Mutating an antibody Fv against an Acinetobacter baumannii winged helix-turn-helix protein

A lysine on one helix of the target sits between the two antibody chains, paired with a heavy-chain glutamate and hydrogen-bonded to a light-chain tyrosine. The target is a winged helix-turn-helix domain-containing protein from Acinetobacter baumannii. Every structure and outcome here is a computed prediction, untested by experiment.

Target sequence: VIGIVSQNIDSPTNPVRFTHHKIQIHDLILDSATQTVVRAGNNIELPPIQFKLLKILMRQSPKVVTKQELMMELWGDEEPESDALRSHIYNLRKMVDKPFDPKLLHTVAGVGLKIALEDSAA

Starting Fv: VH: EVQLVESGGGVVQPGGSLRLSCVASGFSFRSTDMNWVRQAPGKGLEWVAFVGFGIDNKYYAESVRGRFTISRDDSKNTVFLQMDSLRPEDTAIYYCAKEPEVYDDDDDDSYLDHWGQGTLVTVSS VL: QSALTQPASVSGSPGQSITISCTGTSSEVGRLKVVSWYRQHPGEAPKAIIFDVSKRPSGISNRFSGSKFGNTASLTISGLQAEDEADYYCAAYGIGQRWLFGGGTKVTVL

This is the structural model for those sequences.
């Protein structure tokens, strides 16, 4: 959890232990201890699989996570319904990204997905 | 052509149960999220329930949570709404509505692009 | 009260333009990026006419256009025709729900 958080630095005023359960990228915050997600100040309710999907992407941010790695992390050796990952990505994007700016969830063609704050140059 | 055909509506007493069905054709059902939307007589539209494709991803309006169950059977291209503990305020036309098919990871069009004709549920004593 | 507010009715004469507003609360402003509009003639199912604020589904006349300014989405019908007489609903995602509909606007063609 700590390795993908952009700078959750300990300070004298910050209760250290429970901050290790929080990941924040820009205005997107995931808290494993409370199982909550906030985007741009809005609470977002996600099904358990989508929460885990988001957590995986945020932990690895800004690295690209391959679809094969996501499948293994979410289902291990189980065989999910065909198209399950595509469905979860579609719905996750609609819940945490499409209504908001900037976009944080990115498809990298031929490689996988990432969560990152990117500089949009026109 | 896209078709959504609802059935299973009828008259039922308060506390009763009904099961609605929506048979789909003319599109890739397995790539499509499905919704139920209802409209009480003379009133506006109210979203009721959602079921995602390829997964057990379900959402319900607060007014029906714990009483209604949405499900889908991809082998029959059919969406179901099991309605239990029915109340007079559940009286409405129930529409089955689809979202656009999702083929790519970055498809994100979001709206109810086709609707069925609806099936009437009347809950009265 | 309702998170998406529409006027109860709007009227216009044939050939004119009318605009229907759909105003979200401050907590819904970001979600207006996914606003869509539905037309419902009496006795019929709703039909989508605008999605993602301003896009038209295939087969929808360019007389229908959508826009957004601040926390208000708008549907404009130009060249008003008798068949445009119907109820119109805006919809967006609500917090904690998949869809949130406005209360509807009855359009009358005079």
């Amino acid at each position: 959890v700590i390795g993908i958080v952009s700078q959750n630095i300990d300070s004298p005023t910050n209760p250290v232990r429970f901050t290790h359960h929080k990941i924040q990228i820009h205005d997107l915050i995931l808290d494993s201890a409370t199982q909550t997600v906030v985007r741009a100040g809005n609470n977002i309710e996600l099904p358990p699989i989508q929460f885990k999907l988001l957590k995986i992407l945020m932990r690895q941010s800004p690295k690209v996570v391959t679809k094969q790695e996501l499948m293994m992390e979410l289902w291990g050796d189980e065989e999910p319904e065909s198209d399950a990952l595509r469905s979860h990505i579609y719905n996750l994007r609609k819940m945490v990204d499409k209504p908001f700016d900037p976009k944080l969830l990115h498809t990298v063609a031929g490689v996988g997905l990432k969560i990152a704050l990117e500089d949009s140059a026109a | 052509e896209v078709q959504l055909v609802e059935s299973g509506g009828g008259v039922v007493q308060p506390g009763g149960s009904l099961r609605l069905s929506c048979v789909a054709s003319g599109f890739s059902f397995r790539s499509t999220d499905m919704n139920w939307v209802r409209q009480a007589p003379g009133k506006g539209l109210e979203w009721v329930a959602f079921v995602g494709f390829g997964i057990d991803n379900k959402y319900y309006a607060e007014s029906v949570r714990g009483r209604f169950t949405i499900s889908r059977d991809d082998s029959k291209n059919t969406v179901f709404l099991q309605m239990d503990s029915l109340r007079p305020e559940d009286t409405a036309i129930y529409y089955c509505a689809k979202e656009p098919e999702v083929y790519d990871d970055d498809d994100d069009d979001s709206y109810l692009d086709h609707w069925g004709q609806g099936t009437l549920v009347t809950v009265s004593s | 009260q309702s998170a998406l507010t529409q006027p109860a009715s709007v009227s216009g004469s044939p050939g004119q333009s009318i605009t229907i507003s759909c105003t979200g609360t401050s907590s819904e402003v970001g979600r207006l990026k996914v606003v869509s509009w539905y037309r419902q003639h009496p006795g019929e199912a709703p039909k989508a006419i605008i999605f993602d604020v301003s896009k038209r589904p295939s087969g929808i006349s360019n007389r229908f256009s959508g826009s957004k300014f601040g926390n208000t989405a708008s549907l404009t019908i130009s060249g008003l025709q008798a068949e445009d007489e119907a109820d119109y609903y805006c919809a967006a995602y609500g917090i904690g729900q998949r869809w949130l509909f406005g209360g509807g606007t009855k359009v009358t063609v005079l």

HC and LC mark the antibody's heavy and light chains, each numbered sequentially. Every round mutates the incumbent, the best design so far, and is judged against it.

Round 1 makes HC I55→V in CDR-H2, where the isoleucine rests on target A84, S87 and H88. Against the target, the variant shows no predicted change in affinity. Valine reaches the same three residues, so the extra carbon seems dispensable. The starting design stays.

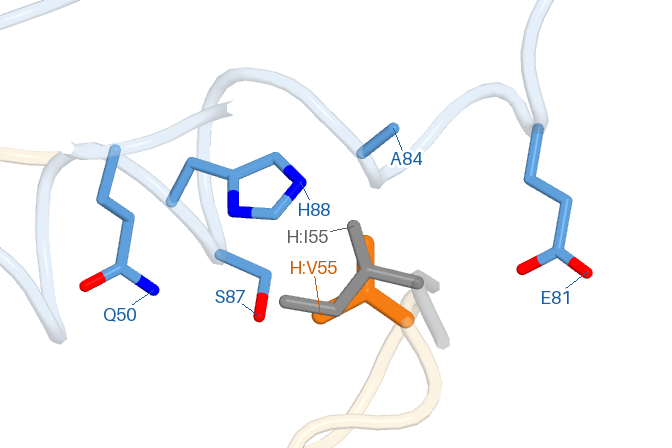
HC I55→V near target A84, S87 and H88, with the old side chain gray, the new one orange and target residues blue. Only one of the repeated predictions is pictured each time, with dashes for its possible hydrogen bonds; a bond that most other predictions lack is treated as absent in the text.

Round 2 tries HC N57→Q + HC Y103→F. N57, in CDR-H2, only grazes target P47, Q50 and N91, and Y103, in CDR-H3, grazes target R86. In silico, affinity improves, and both mutations are carried forward. Q57 packs against P47 and hydrogen-bonds to Q50, while F103 remains marginal. Elsewhere, HC S31 gains a hydrogen bond to target R86 and LC R31 meets target F100. Glutamine's longer reach is a plausible cause, though neither mutation is tested alone.

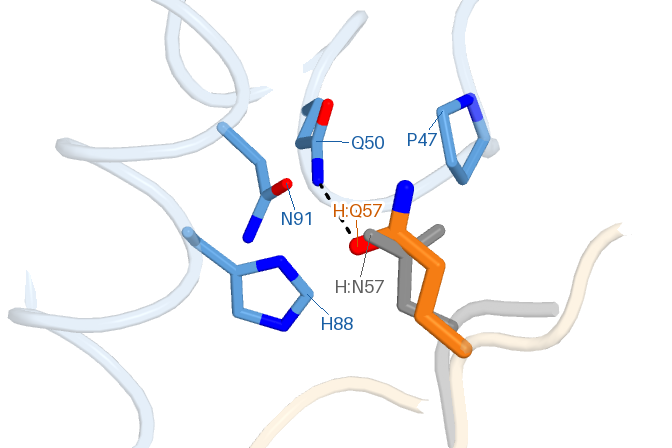
HC N57→Q near target P47, Q50, H88 and N91.

Round 3 makes HC D108→E in CDR-H3. The aspartate lies against target R93 and K98, holding K98 by a salt bridge and a backbone hydrogen bond. The modelled complex is about as stable as before, so the incumbent stands. Glutamate keeps the backbone bond and the R93 contact but loses the salt bridge, which suggests that this charge pair adds little.

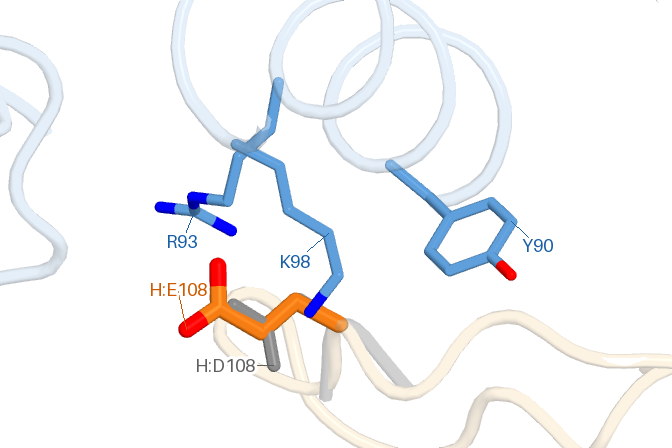
HC D108→E near target Y90, R93 and K98.

Round 4 tests LC R31→K in CDR-L1, where arginine leans on target F100. Predicted affinity is essentially unchanged, and the mutation is dropped. Lysine finds no steady partner. LC Y93 also loses its hydrogen bond to target K94, while LC K33 is no longer close to the like charge of target K103. These shifts may be minor, or may cancel.

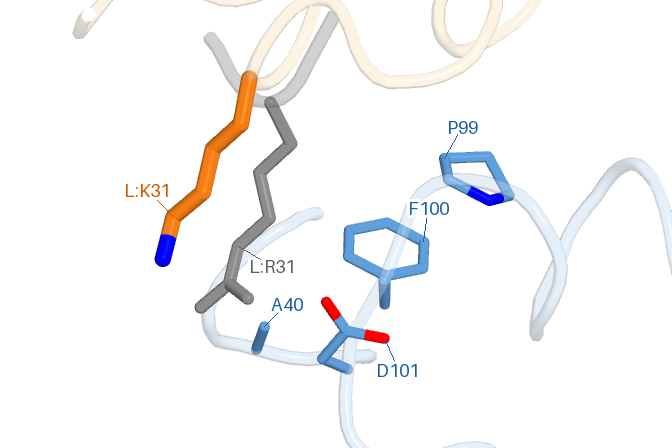
LC R31→K near target P99, F100 and D101.

Round 5 combines HC Y59→F + LC D52→E. Y59, in CDR-H2, brushes target P47, and D52, in CDR-L2, forms a salt bridge with target K98. Computed affinity is on par with the incumbent, which stays. F59 brushes target M95 instead, E52 keeps the bridge, and LC R31 leaves target F100. Either acid appears able to reach K98.

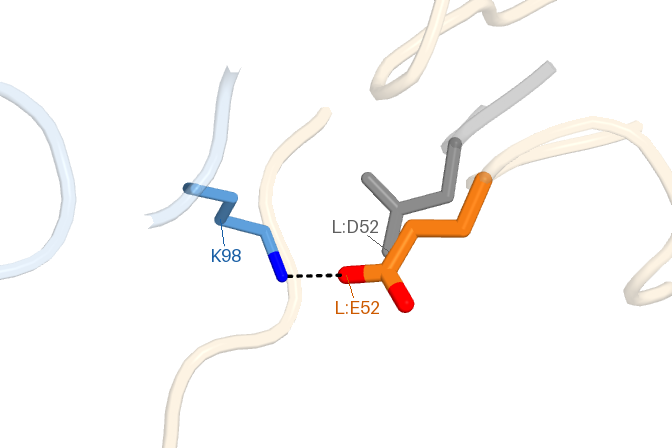
LC D52→E near target K98.

Round 6 makes LC R98→S in CDR-L3, at a residue with no lasting target contact. The prediction leaves the complex about as stable, and serine is not kept. It finds no partner either. The bond from LC Y93 to target K94 again disappears without evident cost, hinting that this hydroxyl matters little.

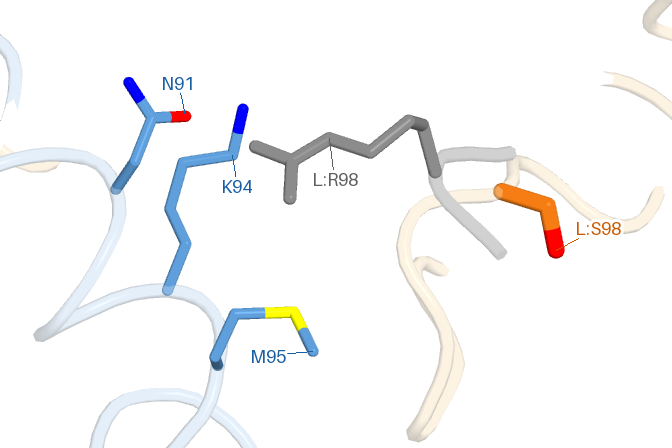
LC R98→S near target N91, K94 and M95.

Round 7 tries LC G96→N in CDR-L3, where glycine just reaches target M95. The variant shows a predicted gain in affinity and becomes the incumbent. Asparagine hydrogen-bonds to the backbone of target N43 and E45 and packs against I44, E45 and M95. HC Y59 now also bonds to the E45 backbone and contacts M95, while HC E99 loses a hydrogen bond to target Y90 and some other packing shifts. An amide suits the exposed peptide groups of a loop, and this new anchorage probably explains the gain.

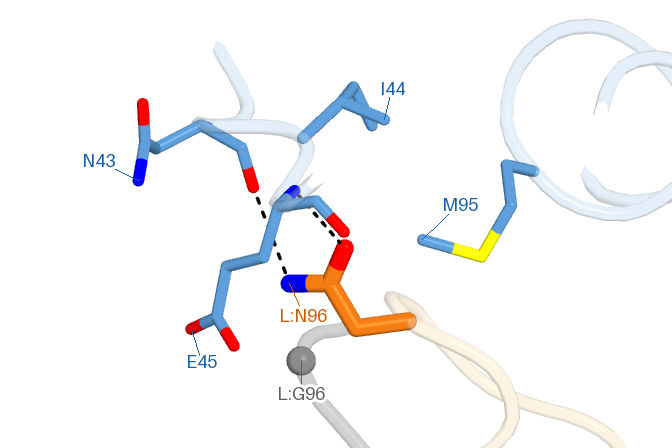
LC G96→N near target N43, I44, E45 and M95.

Round 8 pairs HC D33→A + HC D108→W. D33, in CDR-H1, makes a salt bridge with target K94, and D108 has its bridge and backbone bond to target K98. In silico, affinity roughly matches the incumbent's, and neither mutation is kept. Both bridges go, as does the bond from HC Y59 to target E45. Tryptophan keeps the backbone bond and spreads over target Y90, R93, K94 and K98, and HC F50 gains contact with Y90 and K94. Added packing may offset the lost polar contacts.

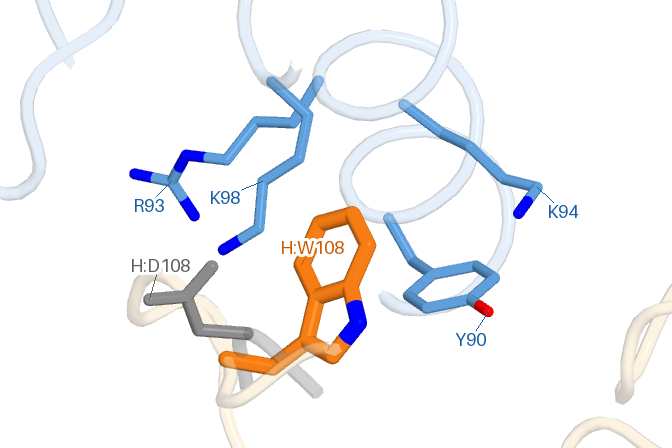
HC D108→W near target Y90, R93, K94 and K98.

Round 9 tests LC K33→V + LC G94→D. K33, in CDR-L1, lies on target P99 and forms a salt bridge with target D101, while G94, in CDR-L3, skims P99. The pair is predicted to destabilize the complex and is discarded. Valine contacts P99, F100 and D101 but cannot pair charges, and D94 gains nothing. HC Y59 also lets go of target E45 and M95. The lost bridge could be responsible, as could replacing a flexible glycine.

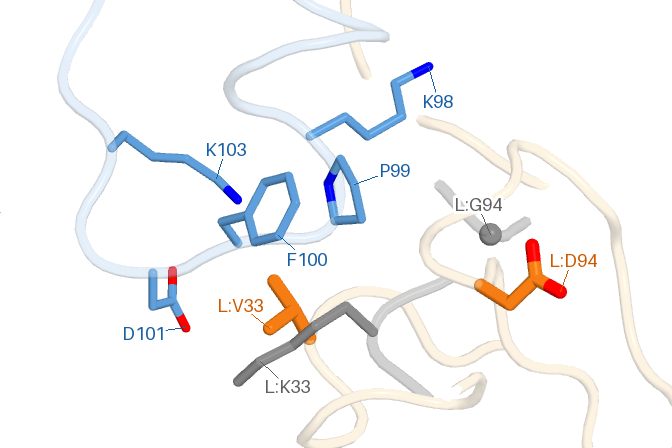
LC K33→V + LC G94→D near target K98, P99, F100 and D101.

Round 10 makes HC S110→D + LC Y93→F. S110, in CDR-H3, lightly touches target Y90, K94 and K98, and Y93, in CDR-L3, rests on target K94, K98 and P99. The variant shows a computed loss in affinity, so the incumbent holds. D110 forms salt bridges with both lysines, but F93 retains only K94, and LC Q97 loses its hydrogen bond to that residue. These lysines already have acidic partners, so another carboxylate may cost more in desolvation and disturbed packing than it returns.

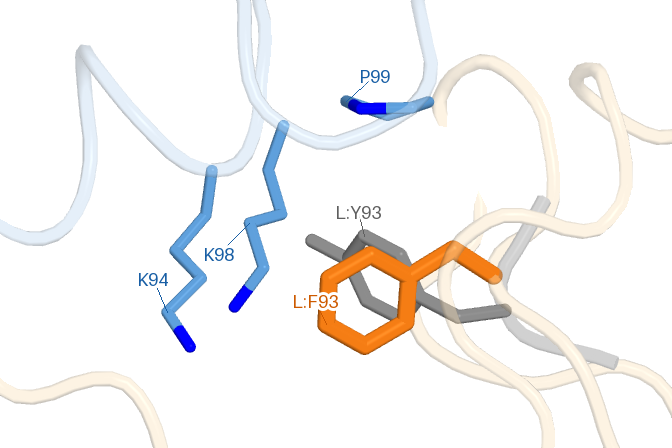
LC Y93→F near target K94, K98 and P99.

Round 11 tries HC G54→T + LC Y93→F. G54, in CDR-H2, grazes target S87, and Y93 has the same three partners as before. Predicted affinity rises above the incumbent's, and both mutations are kept. Threonine lightly touches target E81, D83, A84 and S87, while F93 preserves all the tyrosine's packing. LC K33 gains a hydrogen bond to the backbone of target F100, and LC N96 loses contact with target I44. These small changes do not clearly explain the gain. Since F93 appears in both rounds, HC S110→D becomes the likelier cause of the loss in round 10.

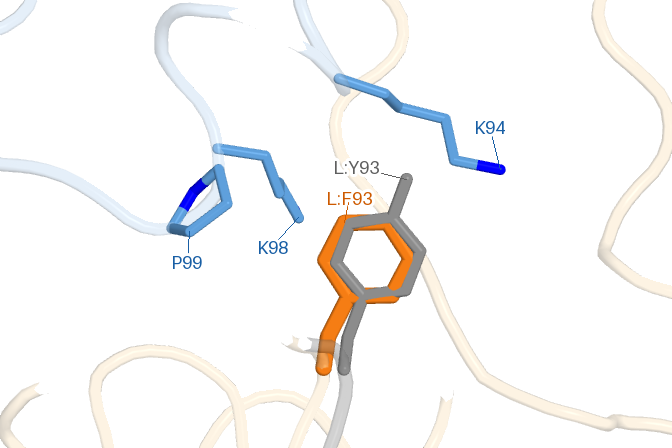
LC Y93→F near target K94, K98 and P99.

Round 12 combines HC I55→L + HC F103→I. I55 now sits on target S87, H88 and N91, and F103 has slight contact with target R86. The modelled complex is destabilized, and the incumbent remains. Leucine shifts to target P47 and I49, keeping only H88. I103 makes a backbone hydrogen bond to R86, but HC V102 loses its own, and HC D108 loses its bridge to target K98. With valine tolerated earlier, position 55 may prefer β-branching, although the change at 103 could equally be at fault.

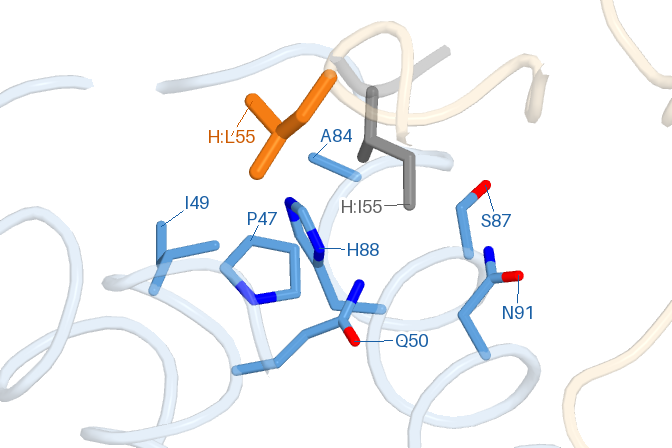
HC I55→L near target P47, I49, S87, H88 and N91.

Round 13 makes HC R30→Y in CDR-H1, where arginine skims target S82. No real change in affinity is predicted, and arginine stays. Tyrosine makes no stable contact, as fits a position at the rim.

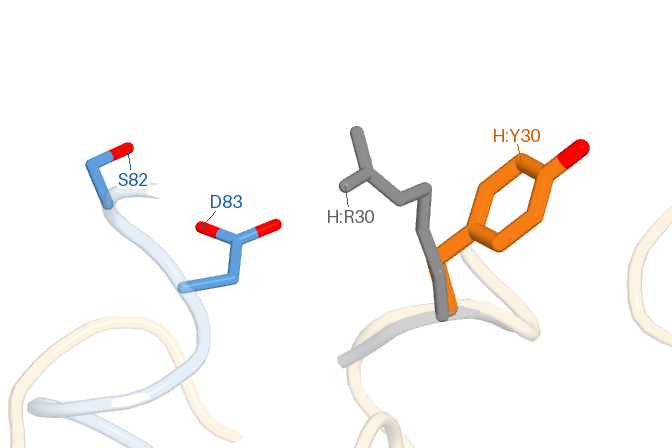
HC R30→Y near target S82 and D83.

Round 14 tests HC D109→E in CDR-H3, where aspartate is loosely in touch with target Y90 and K98. In silico, affinity stays level with the incumbent, which is retained. Glutamate is just as loosely engaged, so the added length seems to offer nothing.

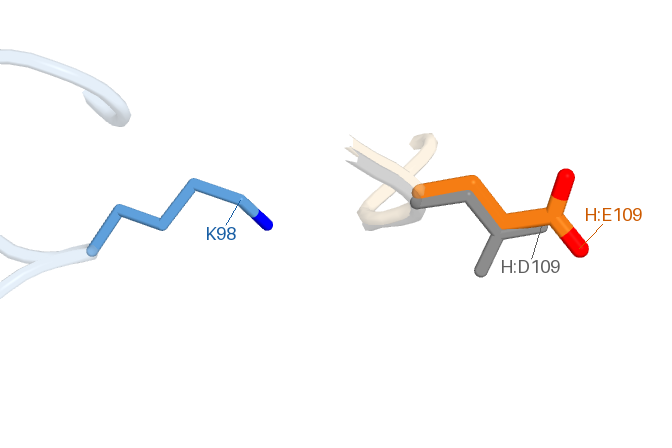
HC D109→E near target K98.

Round 15 pairs HC R30→S + HC D33→Y. R30 skims target S82, and D33 holds its salt bridge with target K94. The prediction is a large destabilization, and both are discarded. S30 merely brushes target D83. Y33 gives up the bridge, hydrogen-bonds to target S87 and packs against Y90. HC Q57 abandons target P47 and Q50 for S87 and H88, and HC Y59 loses its bond to target E45. Position 30 tolerated tyrosine, and alanine at 33 was tolerated alongside HC W108, so the likeliest problem is a bulky ring at 33 displacing neighboring contacts.

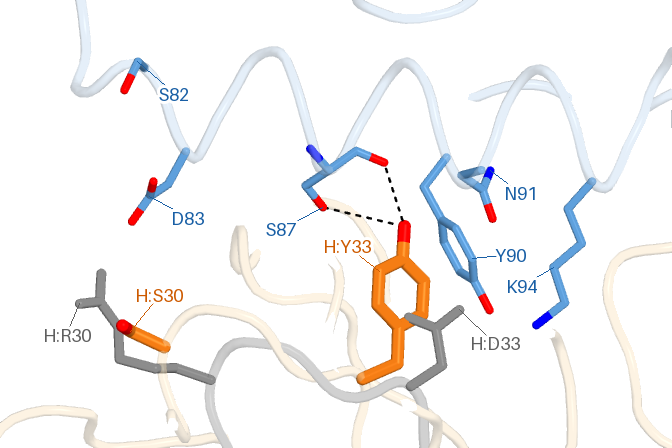
HC R30→S + HC D33→Y near target S82, D83, S87, Y90 and K94.

The best design is the incumbent from round 11, carrying HC G54→T + HC N57→Q + HC Y103→F + LC Y93→F + LC G96→N. Its predicted affinity is far better than the start's, and its interface is modelled with confidence.

Final Fv: VH: EVQLVESGGGVVQPGGSLRLSCVASGFSFRSTDMNWVRQAPGKGLEWVAFVGFTIDQKYYAESVRGRFTISRDDSKNTVFLQMDSLRPEDTAIYYCAKEPEVFDDDDDDSYLDHWGQGTLVTVSS VL: QSALTQPASVSGSPGQSITISCTGTSSEVGRLKVVSWYRQHPGEAPKAIIFDVSKRPSGISNRFSGSKFGNTASLTISGLQAEDEADYYCAAFGINQRWLFGGGTKVTVL

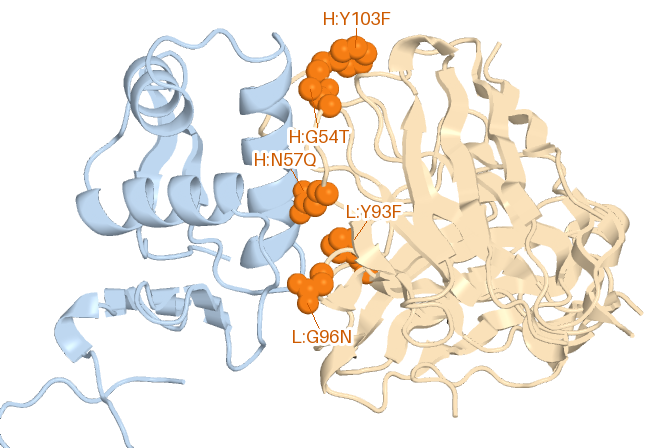
The final complex, with the target pale blue, the binder pale orange and side chains that differ from the start as orange spheres.

The predictions favor a binder that covers the target's R86–M95 helix and grips the loops beside it. Acids meet the target's basic residues: HC D33 and E99 at K94, HC D105 at K67 and R93, and HC D108 at K98, though position 108 tolerates substitutes. HC F53, I55 and V102 supply hydrophobic packing along the helix, and an aromatic ring at LC 93 covers target K94, K98 and P99 without needing a hydroxyl.

The best-supported addition is asparagine at LC 96, bonding to the backbone of target N43 and E45. Glutamine at HC 57, reaching target Q50, and threonine at HC 54 are also favored, each as part of a pair. Lysine at LC 33, facing target D101, is worth keeping. On the evidence of paired mutations, the predictions argue against a large ring at HC 33, an extra acid at HC 110, and the combinations HC L55 + I103 and LC V33 + D94.